Tuning a nanobody against a bacterial plasmid stabilization protein

The target is a bacterial plasmid stabilization protein, or possibly one domain of it. Its binding site is mostly helical, with a short stretch of strand alongside, and mixes hydrophobic side chains with polar and acidic ones.

Target sequence: MNYAFHPEALQEYLDGVSWYAHISPRVAEAFILDAEGAIERILTHPRAWPVLEDDVRRCLLKRFPFAIYYCIEDAAITLYAVMHTSRRPGYWRSRTE

The binder is a 125-residue nanobody, which starts as: QVQLQESGGGLVQAGGSLRLSCAASGGISDLISMGWFRQAPGKEREFVAASFLNRDFSYYADSVRGRFTISRDNAKNTVYLEMNSLKPEDTAVYYCAARSNLTSGFRSARSFDFWGQGTQVTVSS

The predicted pose of the binder on its target:
């Protein structure tokens, strides 16, 4: 199944990489693997996570405090946010429109 | 279409140094990282090093960590591989590669969408 990042979601992912790289290279690599694993789970089982609002779904990373917010549109997936779980959901809502 | 052009390969004695360059051109705005793989005769292509293009993070295969350094010149859309303390085991064709996809593993050749033609590095004992 194909996917694309919303531009702002891609920046959030890249910011996460940079943040953990300041801790150590090993932590950054672990974050990258966790995020890629989440994307692969979404692509393999796109309907496994419940709809939260307006067709938006959420997949949590396994090791890091991040969530990927996404929608399924015409057999393709758009990733709307790569959000730290301490943040309040909703700031990304305009990205779906 | 992204095009990658390597240069800087050659023959060097063990313990010596080389610098490889890879210039990217074409539709490069979607690239996330660029880096290097290598292939010795009779072996599979293996990951060497890569750098994120829009953030300050680079990653390395264990066999080259501490000896090789990847860097980039964003103005020229070019990445460099500085190879120090070279060993005969480093002898291989070195391929530049670029990635625009975040699945299939960030060290896997399958996750790199664009490839150069390769440059030979030969390290004599």
């Amino acid at each position: 199944m194909n996917y694309a990042f919303h531009p702002e979601a891609l920046q959030e992912y890249l910011d996460g990489v940079s943040w953990y790289a300041h801790i150590s290279p090993r932590v950054a690599e672990a974050f990258i693997l966790d995020a890629e694993g989440a994307i692969e789970r979404i692509l393999t089982h796109p309907r496994a996570w419940p709809v939260l609002e307006d067709d938006v779904r959420r997949c949590l990373l396994k090791r890091f405090p991040f969530a990927i917010y996404y929608c399924i549109e015409d057999a393709a997936i758009t990733l709307y946010a790569v959000m730290h779980t301490s943040r309040r959901p909703g700031y990304w809502r305009s990205r779906t429109e | 279409q992204v095009q990658l052009q390597e240069s800087g390969g050659g023959l060097v004695q063990a313990g010596g140094s080389l610098r490889l360059s890879c210039a990217a051109s074409g539709g490069i705005s979607d690239l996330i990282s660029m880096g290097w793989f290598r292939q010795a005769p009779g072996k599979e292509r293996e990951f060497v090093a890569a750098s994120f293009l829009n953030r300050d993070f680079s990653y390395y295969a264990d066999s080259v960590r501490g000896r090789f350094t990847i860097s980039r010149d964003n103005a020229k859309n070019t990445v460099y591989l500085e190879m120090n303390s070279l060993k005969p085991e480093d002898t291989a064709v070195y391929y530049c590669a670029a990635r625009s996809n975040l699945t299939s593993g960030f060290r896997s050749a399958r996750s790199f969408d664009f490839w150069g033609q390769g440059t030979q590095v030969t390290v004599s004992s």

All structures and binding outcomes here are computed predictions, not measurements. Residues are numbered sequentially along each chain, not by an antibody scheme. Each step mutates the parent, meaning the best binder so far, and mutations carry forward only when the variant replaces it.

The first step is F57T/R99S. The binder's F57, in the CDR2 loop, lies against target V17, A21, P25, A28, E29 and I32, while R99 in CDR3 forms a salt bridge with target E36. Checked in silico, the pair looks like a major downgrade. T57 reaches only target V17 and A28, the bridge disappears and the binder shifts. Either loss could be responsible.

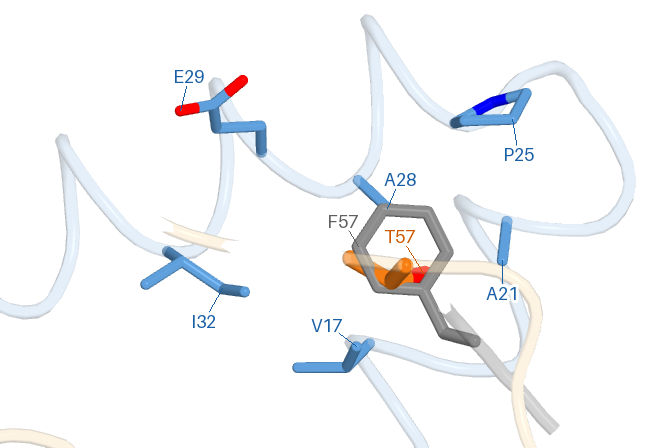
F57T beside target V17, A21, A28 and I32, with the old side chain gray, the new one orange and target residues blue. Dashes in these pictures mark polar contacts in a single prediction; the text goes by what most predictions agree on, which may be fewer bonds.

F57V changes only the phenylalanine on that helical patch. In the model, it appears to impair binding severely, and no reliable pose emerges. Valine is hydrophobic too, so the patch probably needs the reach and broad face of a ring.

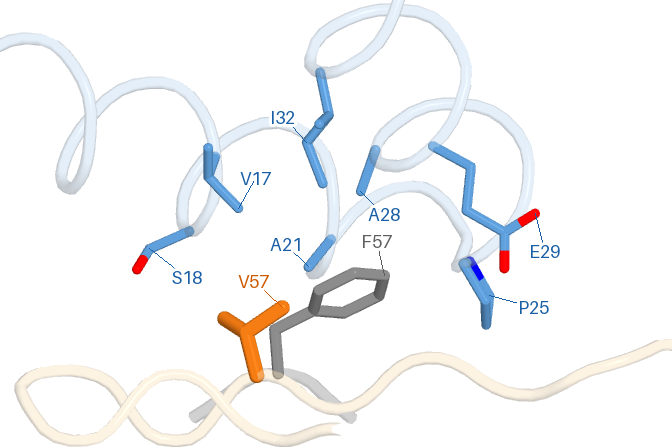
F57V with target V17, A21, P25, A28 and I32.

Next comes F52W/N54R/R55M, all in CDR2. F52 contacts target L14, V17 and I32, and N54 grazes target L14. R55 rests on target L14, hydrogen bonds to Q11 and pairs with D15. The variant is expected to bind less tightly than the parent. W52 adds target Y13 and R54 stays peripheral, while M55 lies along target L14, V17 and S18. Losing the arginine's polar bonds may outweigh the added packing, though the mutations cannot be separated.

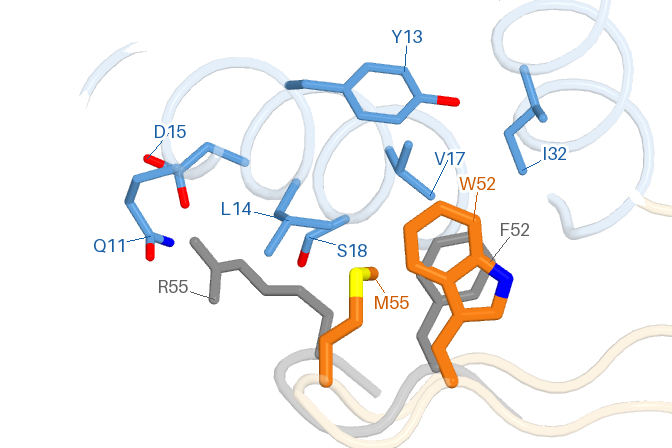
F52W and R55M with target Q11, Y13, L14, D15 and V17.

R55Y/S104A/R107Y replaces that same arginine, along with S104, whose backbone bonds to target E40, and R107, which bridges to target E29. This form is predicted to grip the target more tightly, and it becomes the parent. Y55 packs against target L14, D15 and S18 and hydrogen bonds to D15, while A104 and Y107 make only glancing contact. The pose shifts, bringing binder framework residue R65 to target E29 and the backbone of binder G105 to target Y3. Tyrosine's mix of packing and hydrogen bonding plausibly helps, but the credit belongs to the set.

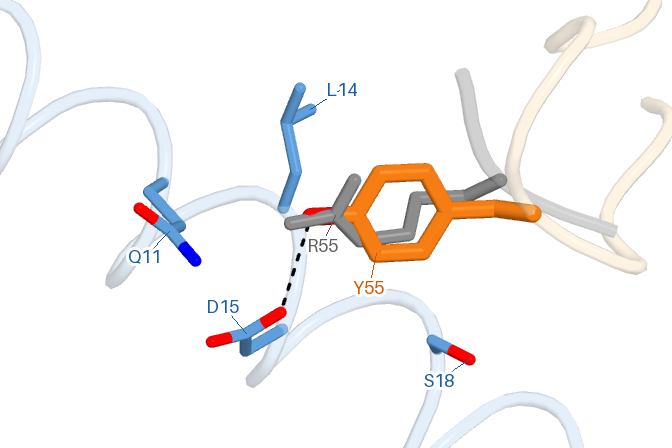
R55Y with target Q11, L14, D15 and S18.

F57W enlarges the ring that now touches target V17, A21, A28 and I32. The change increases the binder's predicted affinity and is carried forward. W57 sits against target V17, S18 and A21 and hydrogen bonds to S18, and neighboring binder D56 gains a bond to target H22. Unlike phenylalanine, tryptophan has a ring NH to donate, which may suit this polar edge of the patch.

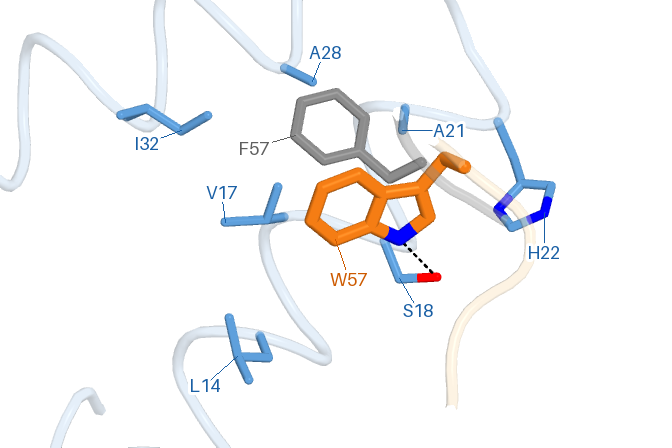
F57W with target V17, S18, A21 and H22.

G105D adds an acidic side chain where the binder's backbone bonds to target Y3. Computationally, it looks like a large downgrade. D105 lands near target E36, and binder L102 loses contact with target Y13. Repulsion between the carboxylates is a likely cause, and any side chain may be awkward at this glycine.

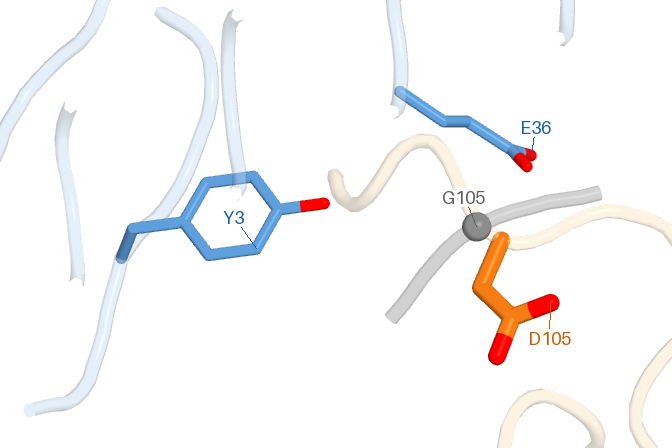
G105D with target Y3 and E36.

F52Q/L102Y/F106L spans both loops. F52 touches target L14, L102 nestles against target F5, L10 and Y13, and F106 covers target Y13, L14, V17 and I32 while its backbone bonds to E36. As modeled, the combination appears to impair binding badly. There is no dependable pose to inspect, but disturbing so much hydrophobic packing at once could explain it.

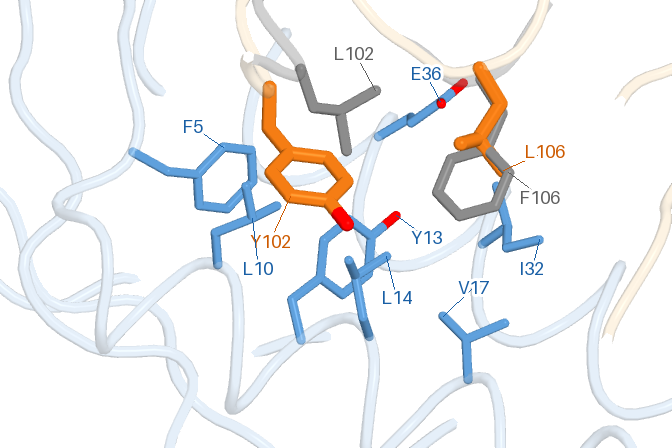
L102Y and F106L laid onto the parent's pose, with target F5, L10, Y13, L14 and I32.

N101K/T103G/G105L stays within CDR3. N101 brushes target F5 and L10, T103 brushes target Y3, and G105 makes its backbone bond to that same tyrosine. The variant is expected to bind far less tightly than the parent, and it cannot be placed with confidence. Removing one glycine and adding another may change the loop's preferred shape.

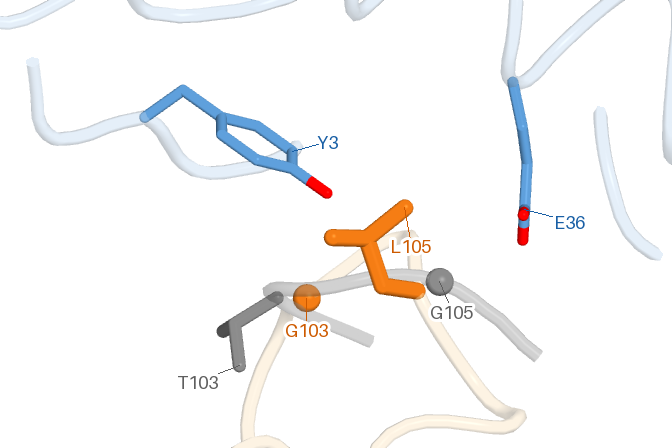
G105L and T103G with target Y3 and E36.

W57S puts a small polar residue in place of the ring lying on target V17, S18 and A21. The serine form has a much weaker predicted grip. S57 still hydrogen bonds to target S18, but the ring's packing is gone, as is the bond from binder D56 to target H22. The S18 bond alone is apparently not enough.

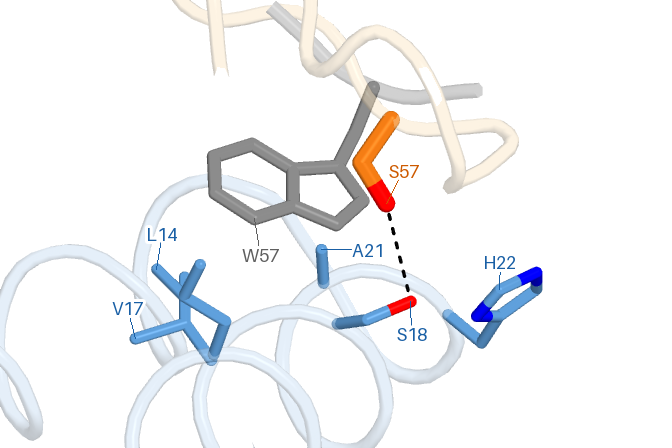
W57S with target V17, S18, A21 and H22.

W57F/S58T swaps the same tryptophan for phenylalanine and alters its neighbor, which has no lasting target contact. Together they decrease predicted affinity. F57 regains target A28 and I32, T58 stays out of contact, and the bonds to target S18 and H22 disappear. Those losses may matter here, although an effect of S58T cannot be excluded.

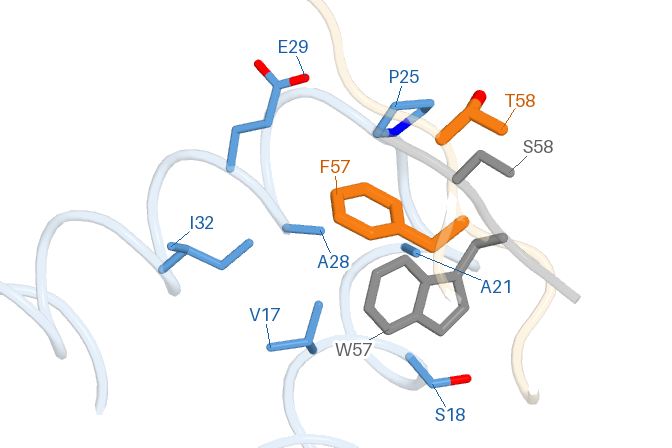
W57F and S58T with target V17, S18, A21, A28 and I32.

Y55V replaces a tyrosine that, in this parent, hydrogen bonds to target Q11 and D15 and leans on L14 and S18. In silico, it looks like a steep downgrade, with no trustworthy pose. Valine is short and has no hydroxyl, so it probably cannot stand in for either role.

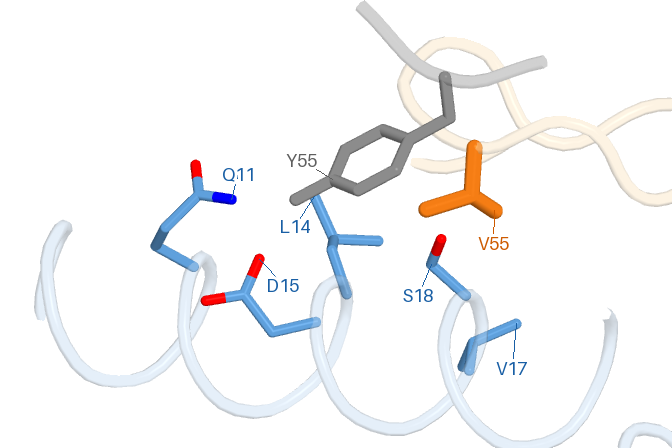
Y55V with target Q11, L14, D15 and S18.

F52Y/F106L/Y107H alters the ring on target L14, the ring across target Y13, L14, V17 and I32, and a tyrosine that skims target E29, I32 and E36. The modeled variant appears to bind much more weakly, and its placement is uncertain. Both variants containing F106L fare badly, which hints that this ring matters, but both also mutate binder F52.

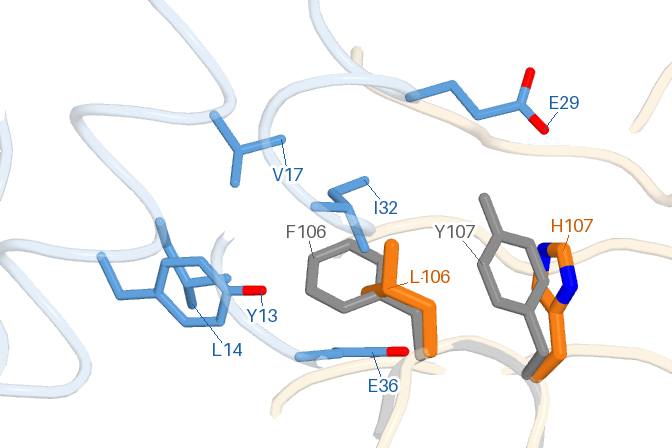
F106L and Y107H laid onto the parent's pose, with target Y13, L14, E29, I32 and E36.

R99M replaces an arginine that once paired with target E36 but has no stable contact in this parent. By prediction, the variant should bind less tightly. M99 also stays clear of the target, while binder W57 picks up target I32 and binder D56 loses target H22. Any effect seems indirect.

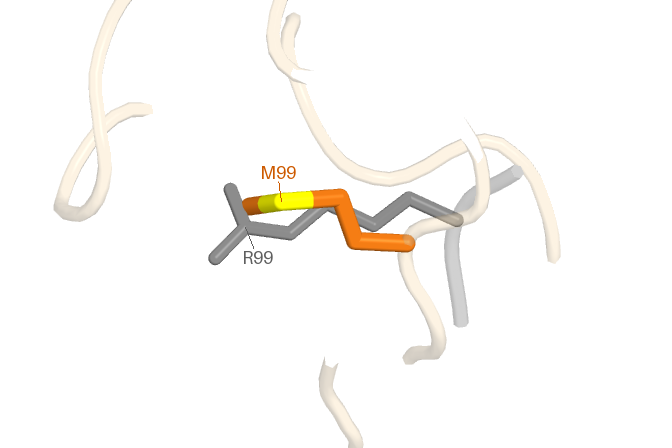
R99M, with no target residue close enough to be drawn.

W57F/R99M combines that mutation with a change to the ring on target V17, S18 and A21. This form grips more tightly in the model and becomes the parent. F57 spreads across target V17, A21, P25, A28, E29 and I32, while M99 still makes no steady contact. The binder's own I32 reaches target L14, and its F52 regains target V17.

R99M alone is unfavorable beside W57, and tryptophan beats phenylalanine while R99 is present, so these positions appear to depend on each other. Broader hydrophobic packing may supply the gain, but the contacts do not explain the coupling.

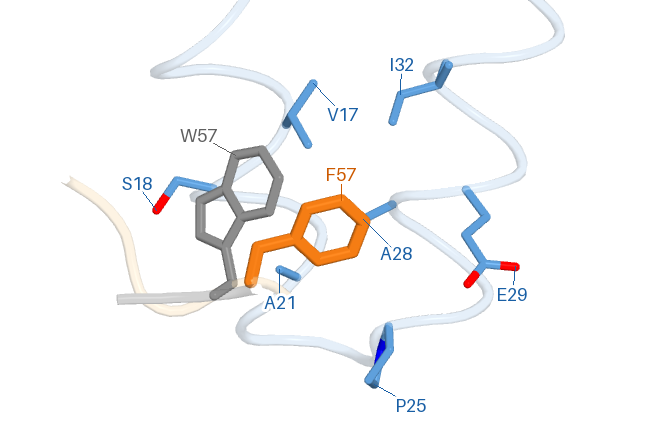
W57F with target V17, A21, P25, A28, E29 and I32.

I32F/A104Y enlarges the binder's CDR1 isoleucine, which touches target L14, and an alanine that grazes target Y3. The change lowers computed affinity. F32 has no stable target contact, although the backbones of binder T103 and Y104 now bond to target Y3. Those bonds may not repay the lost packing or the cost of fitting larger rings.

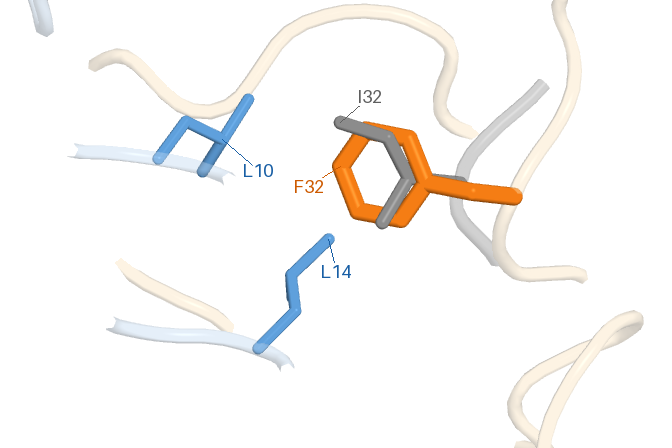
Binder mutation I32F with target L10 and L14.

F57A trims the ring spanning the target patch from V17 to I32 down to a methyl group. Checked computationally, it looks like a severe downgrade. A57 only just reaches target A21, which supports the idea that this surface needs a large side chain to cover it.

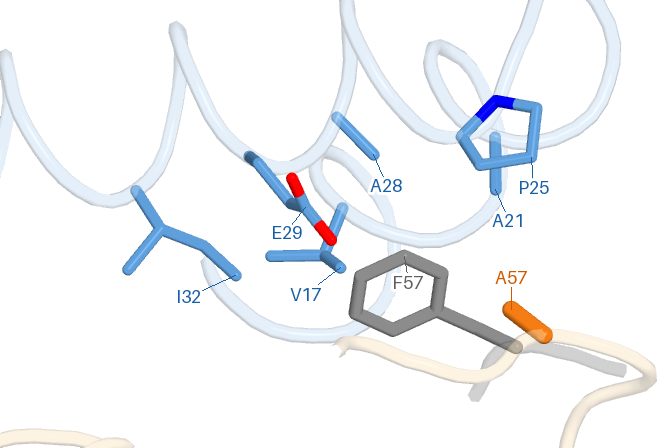
F57A with target V17, A21, P25, A28, E29 and I32.

F57V/F106W/Y107R changes that ring again, along with F106, on target Y13, L14 and I32, and the loosely engaged Y107. The modeled trio appears to impair binding greatly. W106 adds a hydrogen bond to target Y13 and R107 bridges to target E36, but V57 holds only target V17 and A28. Given its earlier result alone, F57V is the leading suspect.

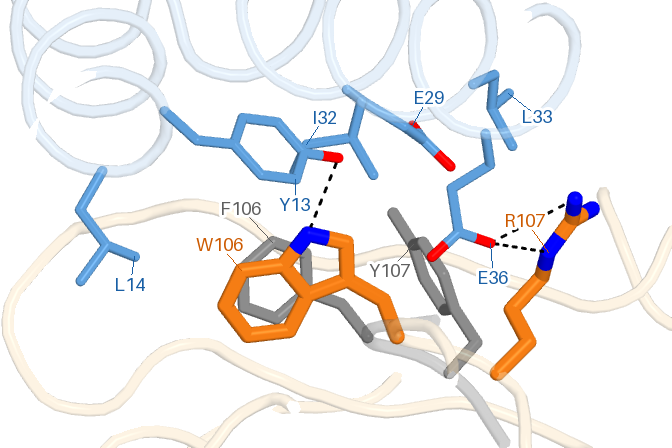
F106W and Y107R with target Y13, L14, I32 and E36.

Y59W/L102Y mutates a tyrosine resting on target E29 and the leucine against target F5, L10 and Y13. The variant is predicted to bind far less tightly than the parent. W59 keeps its contact, and Y102 retains the leucine's partners while adding target Y3 and a hydrogen bond to E36. Binder Y55 loses its packing on target D15, but the contacts do not readily explain so large a drop.

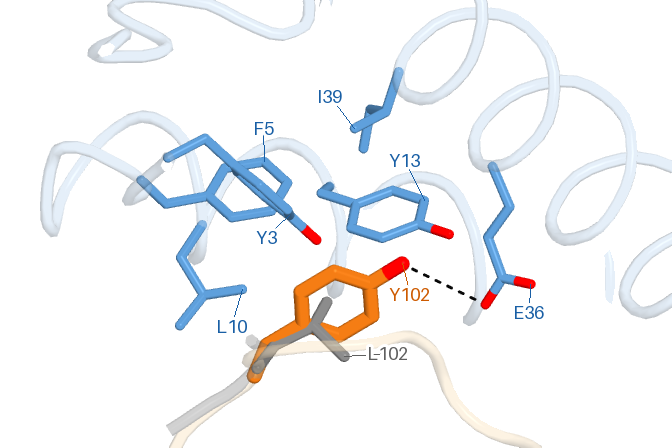
L102Y with target Y3, F5, L10, Y13 and E36.

The best design overall is the one produced by W57F/R99M. It differs from the start by R55Y/R99M/S104A/R107Y, with position 57 back at phenylalanine. It is predicted to bind far better than the starting nanobody, and its interface is modeled with confidence.

Final sequence: QVQLQESGGGLVQAGGSLRLSCAASGGISDLISMGWFRQAPGKEREFVAASFLNYDFSYYADSVRGRFTISRDNAKNTVYLEMNSLKPEDTAVYYCAAMSNLTAGFYSARSFDFWGQGTQVTVSS

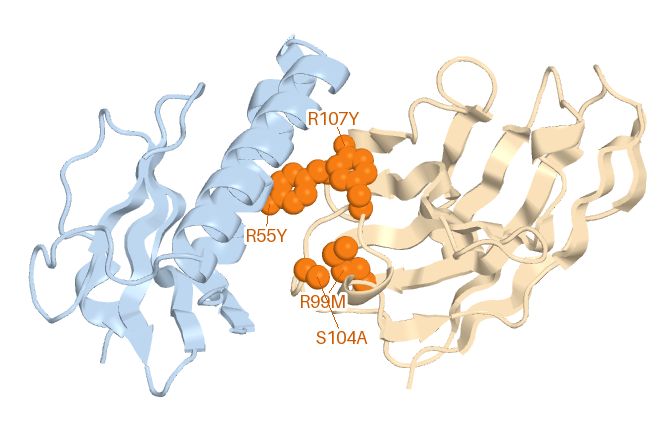
The final complex, with the target pale blue, the binder pale orange and side chains that differ from the start as orange spheres.

For this target, the predictions most clearly favor a large aromatic at binder position 57, covering the patch around target V17 and A21. Phenylalanine does best alongside M99, while tryptophan is preferred alongside R99. At binder position 55 they favor tyrosine, which can lie on target L14 and S18 while bonding to Q11 and D15.

The favored interface also keeps binder I32 and F52 against target L14, leucine at 102 against target F5, L10 and Y13, and phenylalanine at 106 across target Y13, L14 and I32, though these positions are tested only in combinations. Glycine at 105 offers a backbone bond to target Y3, and binder Y59 and R65 meet target E29.

The predictions argue against small residues at binder position 57, valine at 55, and an acid at 105 beside target E36. They also caution against trading established hydrophobic packing for extra hydrogen bonds or salt bridges, since several variants gain such bonds and still lose predicted affinity.